The target is a bacterial acylphosphatase.

Target sequence: MIRKHIIFSGRVQGVGFRYTSCYFAQSLGLTGWVKNLWDGDVEMEVQGDPKSVARLVERLHEGRFIRIEHMETEEIPVIKEGSFREIY

Starting nanobody binder, numbered sequentially rather than by an antibody scheme: EVQLVESGGGLVQPGGSLRLSCAASGRTISTIDMAWYRQAPGKGRELVAGITIRGSTDYADSVKGRFTISRDNAKNTLYLQMNSLRPEDTAVYYCAARFLDFGFKYLLDSDIFKYWGQGTLVTVSS

Backbone model:
Amino acid sequence: MIRKHIIFSGRVQGVGFRYTSCYFAQSLGLTGWVKNLWDGDVEMEVQGDPKSVARLVERLHEGRFIRIEHMETEEIPVIKEGSFREIY
Amino acid sequence: EVQLVESGGGLVQPGGSLRLSCAASGRTISTIDMAWYRQAPGKGRELVAGITIRGSTDYADSVKGRFTISRDNAKNTLYLQMNSLRPEDTAVYYCAARFLDFGFKYLLDSDIFKYWGQGTLVTVSS
Repeated sequence: MIRKHIIFSGRVQGVGFRYTSCYFAQSLGLTGWVKNLWDGDVEMEVQGDPKSVARLVERLHEGRFIRIEHMETEEIPVIKEGSFREIY
Repeated sequence: EVQLVESGGGLVQPGGSLRLSCAASGRTISTIDMAWYRQAPGKGRELVAGITIRGSTDYADSVKGRFTISRDNAKNTLYLQMNSLRPEDTAVYYCAARFLDFGFKYLLDSDIFKYWGQGTLVTVSS
């Protein structure tokens, strides 16, 4: 069980990123949240099994209109959490 | 999609050196964790060396001090410099990649790596 904080940069807003994140995170049993930042980046915290976290990020790279050019990542403490959602 | 193509394998005498290359396409290597694995006949794949998105490196104990992992972001290529080669280094060497920086504690878990090359054979013959 791991928790990651990730800032995604590139063509990541207005391309279905948050929707795709929620869809696959829920299907993979991951918890956390995803948020558009005012500077055009996307911020995420994601928690779950390491292999499932990897699969989520792989699916995001495979998104038809998504282009992730940079990821700034940090491992953070696991918390009690039951869902994956968009936040604002 | 990431594609990986290894090259540089061959036959070498004990004590010799080889440099393996892994040409990556589809993504820049500065955005992915990468590793070299090897598989001897009849054995499972084992980690040789890894390099994280941040450029931190780690090595299997059996190759520390002899092998060096590096990358050239301009050429989008991962390297493995292998010095002081031994017969037990004989294996097919594979390049592997994944999109998330998991840090060193997960480099041993080959299941997290999605993308693999076809392999290049290194034979160290006495």

All structures and binding outcomes here are computed predictions, not measurements.

## Positions 105 and 115

The starting binder has no reliable pose, so the contacts of its CDR3 residues K105 and Y115 are unknown. Is complex formation favoured or disfavoured by K105→N + Y115→I?

Favoured, in the prediction, and this mutant becomes the running best. A defined pose appears, yet neither new residue steadily touches the target, so their contacts do not explain the gain.

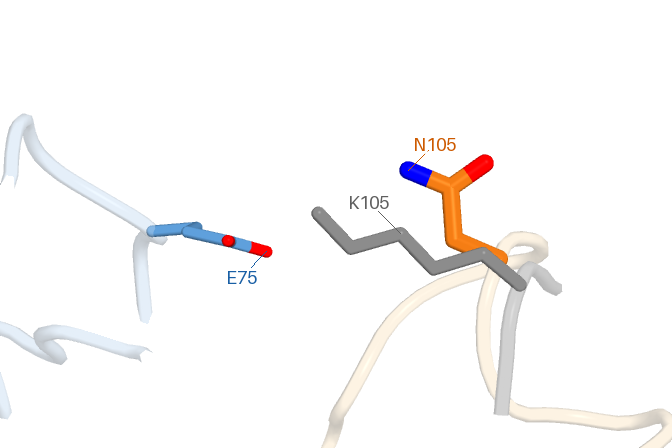
Binder change K105→N, with the old side chain in gray, the new one in orange and target E75 in blue. Here and below, any dashes link polar atoms that lie close in one sampled model; a bond that most other predictions lack is treated as absent in the text.

## Positions 98, 99 and 105

Binder F99 lies against target V57, E58 and H61, while R98 and N105 have no steady partners. How does R98→N + F99→Y + N105→K change affinity?

It is predicted to lower it, and the running best stays. The pose becomes uncertain, leaving no contacts to show which change is responsible.

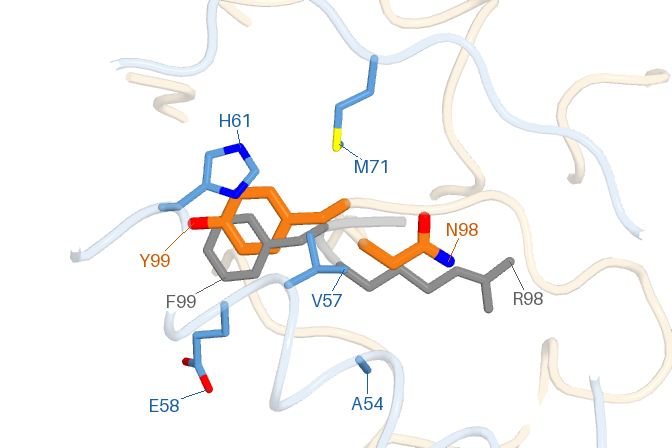
F99→Y and R98→N, with target A54, V57, E58, H61 and M71.

## Positions 98, 99 and 115

Binder I115, like R98, makes no lasting contact, whereas F99 rests on a target helix. So if I introduce R98→N + F99→Y + I115→Y, does binding go down?

Yes, predicted binding drops sharply, and the mutant is discarded. Again no pose settles. The shared changes at 98 and 99 invite suspicion, but neither mutant isolates them.

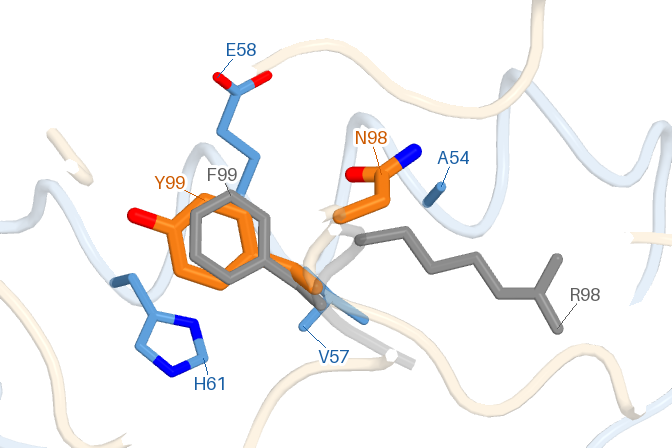
F99→Y and R98→N, with target A54, V57, E58 and H61.

## Positions 33, 98, 99 and 103

Binder D33 and R98 lack steady contacts, F99 meets target V57, E58 and H61, and binder G103 grazes target K4. Does D33→V + R98→N + F99→Y + G103→D favour or disfavour complex formation?

It is computed to favour it, and all four changes carry forward. Binder N98 brushes target A54 and E58, Y99 leans on target E58 and H61, V33 has no partner, and D103 sits near the like charge of target E75.

Elsewhere, binder D109 gains a salt bridge to target K51, while binder I112 meets that lysine and forms a backbone hydrogen bond to target R55. Binder R27, T31 and R54 loosen or lose their holds on target H61, E69 and T73, respectively. The new CDR3 contacts may outweigh these losses, though no single change can take the credit.

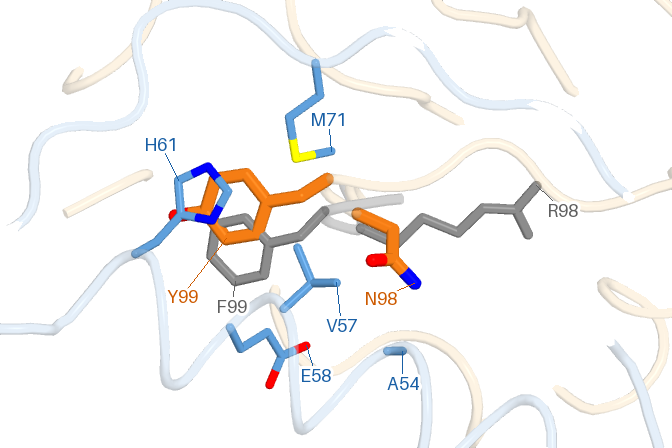
F99→Y and R98→N, shown with target A54, V57, E58, H61 and M71.

## Positions 98, 99 and 113

Binder N98 brushes target A54 and E58, Y99 covers target E58 and H61, and F113 just reaches target R55. How does N98→D + Y99→F + F113→K change affinity?

It probably lowers it greatly: no dependable pose is predicted, and the mutant is dropped. An aspartate at 98 could repel target E58, although the other changes may contribute.

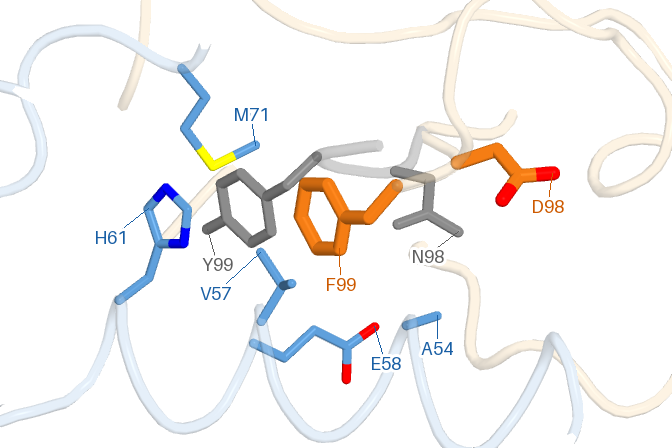
Y99→F and N98→D laid onto the earlier design's pose, with target A54, V57, E58, H61 and M71.

## Positions 27 and 102

Binder R27, in CDR1, skims target H61 and I68, and binder F102 nestles against target I2, P50 and A54. If I introduce R27→A + F102→M, does binding go down?

Yes, modelled binding drops, so neither change is kept. A27 has no steady contact, and M102 retains only target P50. Binder I112 gains target P50, but L100 loses target V57 and M71. A flexible methionine may cover this nonpolar patch less well than a ring, though the loss of R27 could also matter.

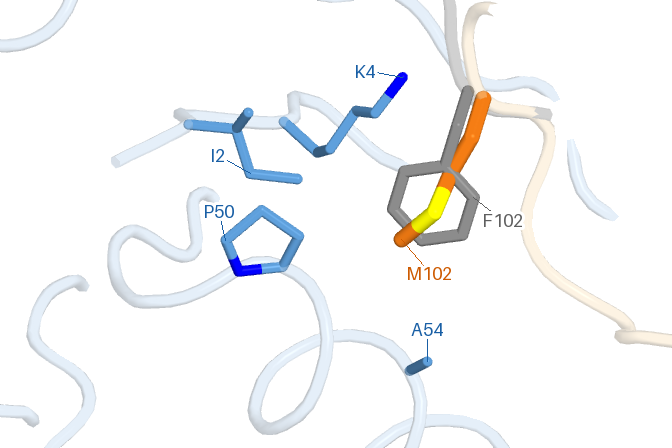
F102→M, with target I2, K4, P50 and A54.

## Proline at 98

Binder N98 lightly touches target A54 and E58. Is complex formation favoured or disfavoured by N98→P?

Strongly disfavoured, by the prediction, and N98 stays. The mutant finds no clear pose. Proline restricts the backbone and lacks an amide hydrogen, so it may distort the base of CDR3.

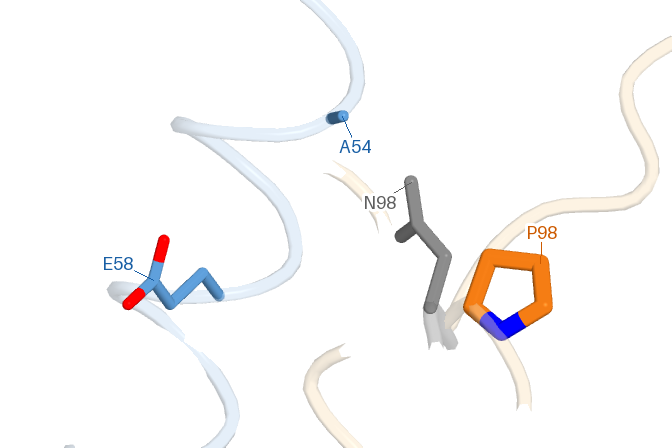
N98→P, with target A54 and E58.

## Tyrosine at 115

Binder I115 has no steady target partner. How does I115→Y, which restores the starting residue, change affinity?

It is expected to raise it, giving a new running best. Y115 also makes no lasting contact, but binder N98 now presses against target E58 and hydrogen-bonds to it. Binder L100 trades target M71 for T73, and binder K114 leaves the like-charged target R55. Tyrosine may help indirectly by adjusting the loop, at least in this sequence.

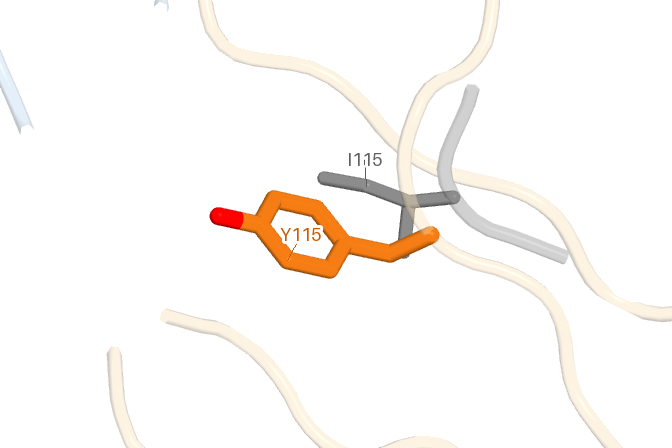
I115→Y, with no target residue near enough to draw.

## Glycine at 108

Binder L108 lies in CDR3 without a stable target contact. So if I introduce L108→G, does binding go down?

No, predicted binding goes up, and G108 is kept. It gains no contact, and binder L100 loses target T73, so contacts do not account for the result. Glycine might let the loop turn more easily.

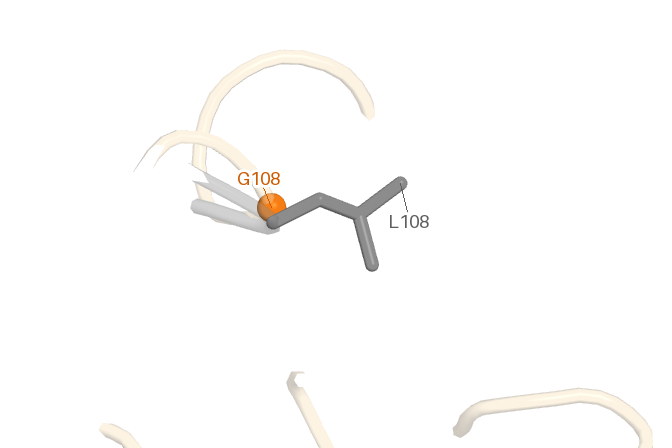
L108→G, with no target residue close enough to show.

## Leucine at 32

Binder I32, in CDR1, does not steadily touch the target. Is complex formation favoured or disfavoured by I32→L?

Neither; predicted formation is about the same, and the running best keeps I32. Leucine likewise has no target partner, and its similar size and hydrophobicity probably let it fill the same role.

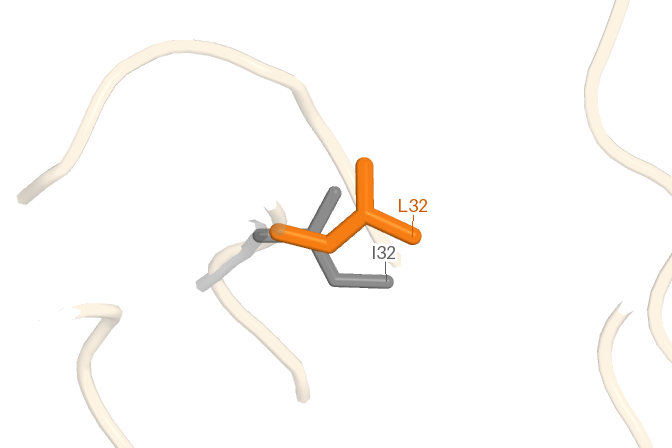
I32→L, with no target residue within drawing range.

## Positions 98, 102, 103 and 111

Binder N98 hydrogen-bonds to target E58, F102 covers target I2, P50 and A54, and D103 lies near target E75. Binder D111 rests on target K51 and makes a backbone hydrogen bond to target R55. How does N98→Y + F102→L + D103→A + D111→S change affinity?

It is predicted to lower it steeply, and the mutant is set aside. No trustworthy pose remains. Any relief from removing the charge at 103 is presumably outweighed by altering three contacting residues at once.

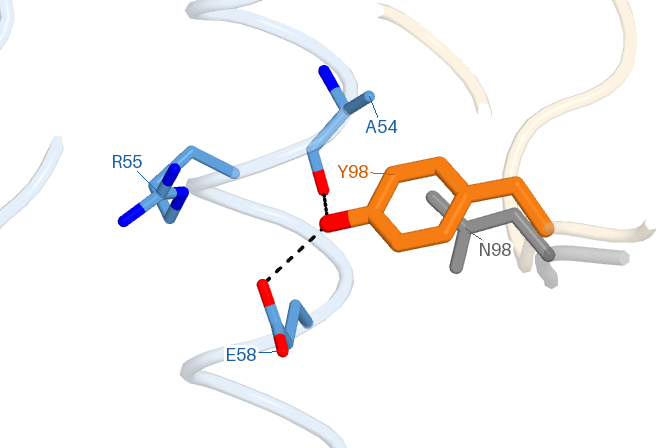
N98→Y, with target A54, R55 and E58.

## Phenylalanine at 100

Binder L100 tucks against target V53 and V57. If I introduce L100→F, does binding go down?

Yes, computed binding falls a long way, and L100 stays. The pose becomes unreliable. Both side chains are hydrophobic, so the likely problem is shape: a broad, rigid ring may not fit here without displacing the loop.

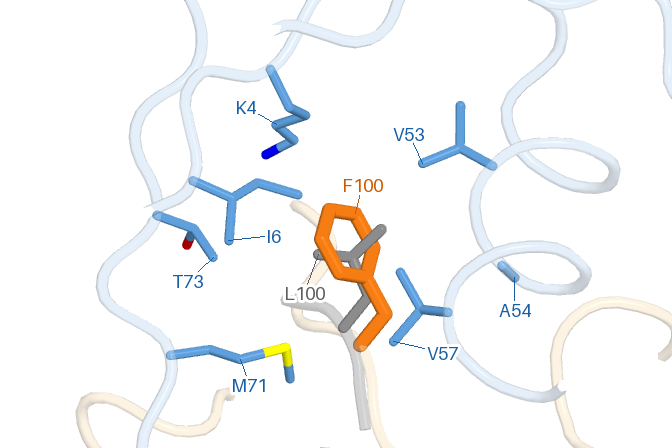
L100→F, with target K4, I6, V53, A54, V57, M71 and T73.

## Alanine at 32

Binder I32 still has no lasting contact with the target. Does I32→A favour or disfavour complex formation?

It is predicted to disfavour it heavily, so I32 remains. No clear pose survives, which direct contacts cannot explain. Since leucine is tolerated, bulk here may support the binder's own structure and hold its loops in place.

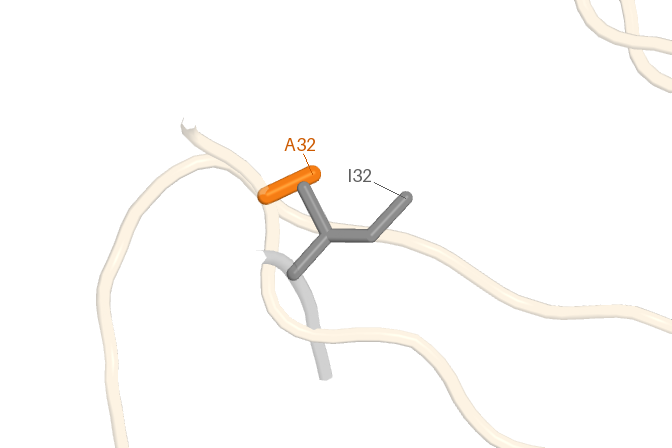
I32→A, with no target residue near enough to appear.

## Positions 106, 111 and 112

Binder Y106 lies on target I2 and P50. Binder D111 and I112 both meet target K51, and D111 has a backbone hydrogen bond to target R55. How does Y106→K + D111→H + I112→Q change affinity?

It is expected to lower it greatly, and none of these changes is kept. The mutant has no settled pose. Losing two largely nonpolar side chains and a negative charge beside target K51 plausibly undoes this end of the interface, but their effects cannot be separated.

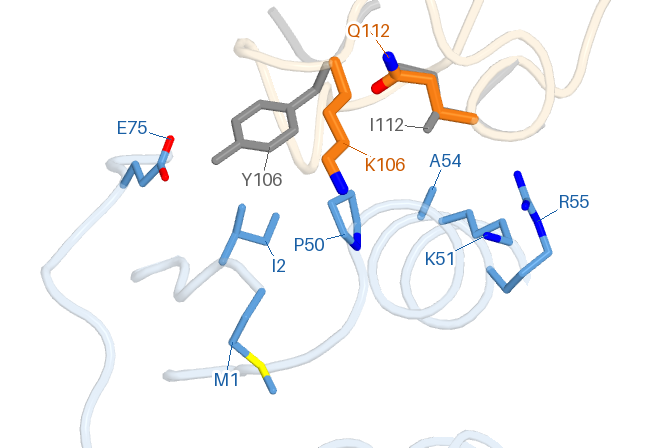
I112→Q and Y106→K laid onto the earlier design's pose, with target residues including I2, P50, K51, R55 and E75.

## Histidine at 100

Binder L100 sits against the nonpolar target residues V53 and V57. So if I introduce L100→H, does binding go down?

Yes, it drops sharply in the prediction, and leucine is retained. No convincing pose emerges. Histidine brings both a rigid ring and polar nitrogens, which probably suit a pair of valines poorly.

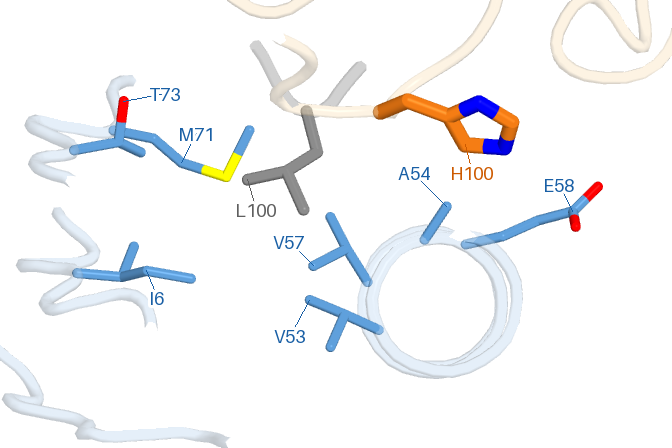
L100→H, with target I6, V53, A54, V57, E58, M71 and T73.

## Glutamine at 101

Binder D101 makes a backbone hydrogen bond to target K4. Is complex formation favoured or disfavoured by D101→Q?

Disfavoured, as modelled, so D101 stays. Q101 keeps that bond. Binder R27 gains a hydrogen bond to the backbone of target I68, and L100 reaches target T73, while binder R54 loses one it had regained to that threonine's backbone. These exchanges give no clear explanation, though a negative charge near target K4 may be useful.

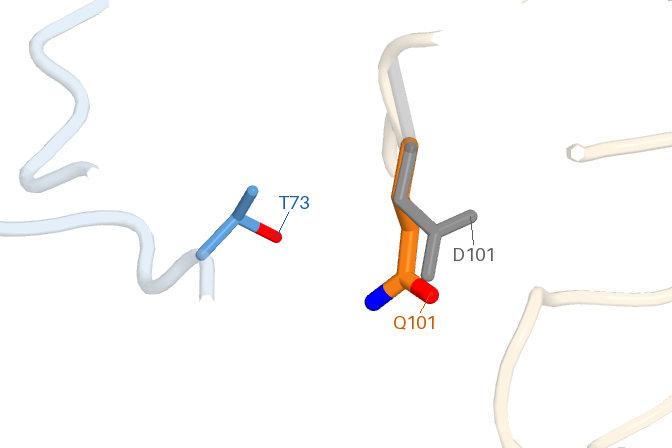
D101→Q, with target T73.

## Positions 32, 53 and 113

Binder I32 in CDR1 and I53 in CDR2 lack steady contacts, and F113 only grazes target R55. How does I32→L + I53→S + F113→L change affinity?

It is predicted to raise it, and this mutant becomes the running best. None of the new residues steadily touches the target. However, binder D111 replaces D109 in the salt bridge to target K51, I112 forms a backbone hydrogen bond to target R55, and L100 exchanges target V53 for T73. The benefit seems indirect and cannot be assigned to one change, though I32→L alone made little difference.

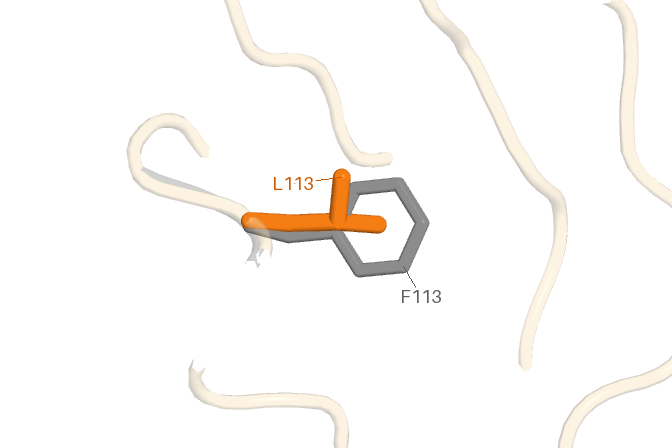
F113→L, with no target residue close enough to draw.

## Position 100 in the new background

Binder L100 now rests against target V57 and T73. If I introduce L100→F here, does binding go down?

Yes, predicted binding drops steeply, and the running best stands. F100 touches target K4, I6, V53, V57, M71 and T73, but binder D101 loses its backbone hydrogen bond to target K4, and I112 comes away from target K51. The ring apparently makes room for itself at the expense of the rest of the loop, so wider contact by one residue need not improve the whole interface.

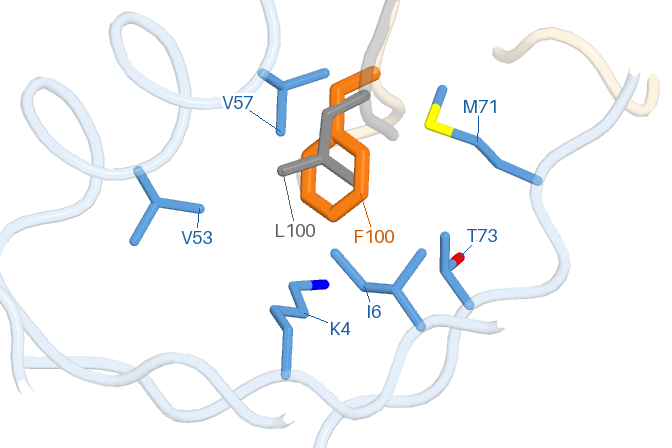
L100→F, with target K4, I6, V53, V57, M71 and T73.

## What this target wants from a binder

The overall best design carries I32→L + D33→V + I53→S + R98→N + F99→Y + G103→D + K105→N + L108→G + F113→L. It has a well-defined modelled interface and is predicted to bind far better than the start.

Its sequence: EVQLVESGGGLVQPGGSLRLSCAASGRTISTLVMAWYRQAPGKGRELVAGITSRGSTDYADSVKGRFTISRDNAKNTLYLQMNSLRPEDTAVYYCAANYLDFDFNYLGDSDILKYWGQGTLVTVSS

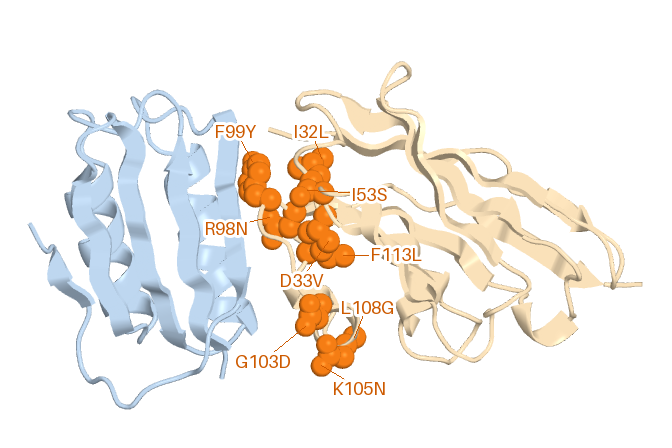
The whole final complex, with the target in pale blue, the binder in pale orange and side chains that differ from the start as orange spheres.

The predictions favour a binder whose CDR3 covers the target's helical surface from P50 to E62 and reaches the neighbouring strands. At binder position 98 they favour a small neutral amide that hydrogen-bonds to target E58, followed by an aromatic residue at 99 against target E58 and H61. Leucine is the clear preference at 100, against target V57 and T73. Aspartate is preferred to glutamine at 101, beside target K4.

The favoured design also sets the rings of binder F102 and Y106 on target I2 and P50, with Y106 hydrogen-bonding to target E75. Acidic D111 and hydrophobic I112 of the binder hold target K51 and make backbone hydrogen bonds to target R55. Basic binder residues complete the interface: K114 pairs with target E62, R54 with target E72, and R27 with the backbone of target I68. Binder D103 is tolerated despite the nearby target E75. Away from direct contact, the predictions favour glycine at 108, tyrosine at 115 in this background, and isoleucine or leucine at 32.

They argue against proline at binder position 98, phenylalanine or histidine at 100, and alanine at 32. Less certainly, because these changes came in groups, they also argue against an acidic or bulky residue at 98, removing the rings at 102 and 106, and replacing D111 and I112.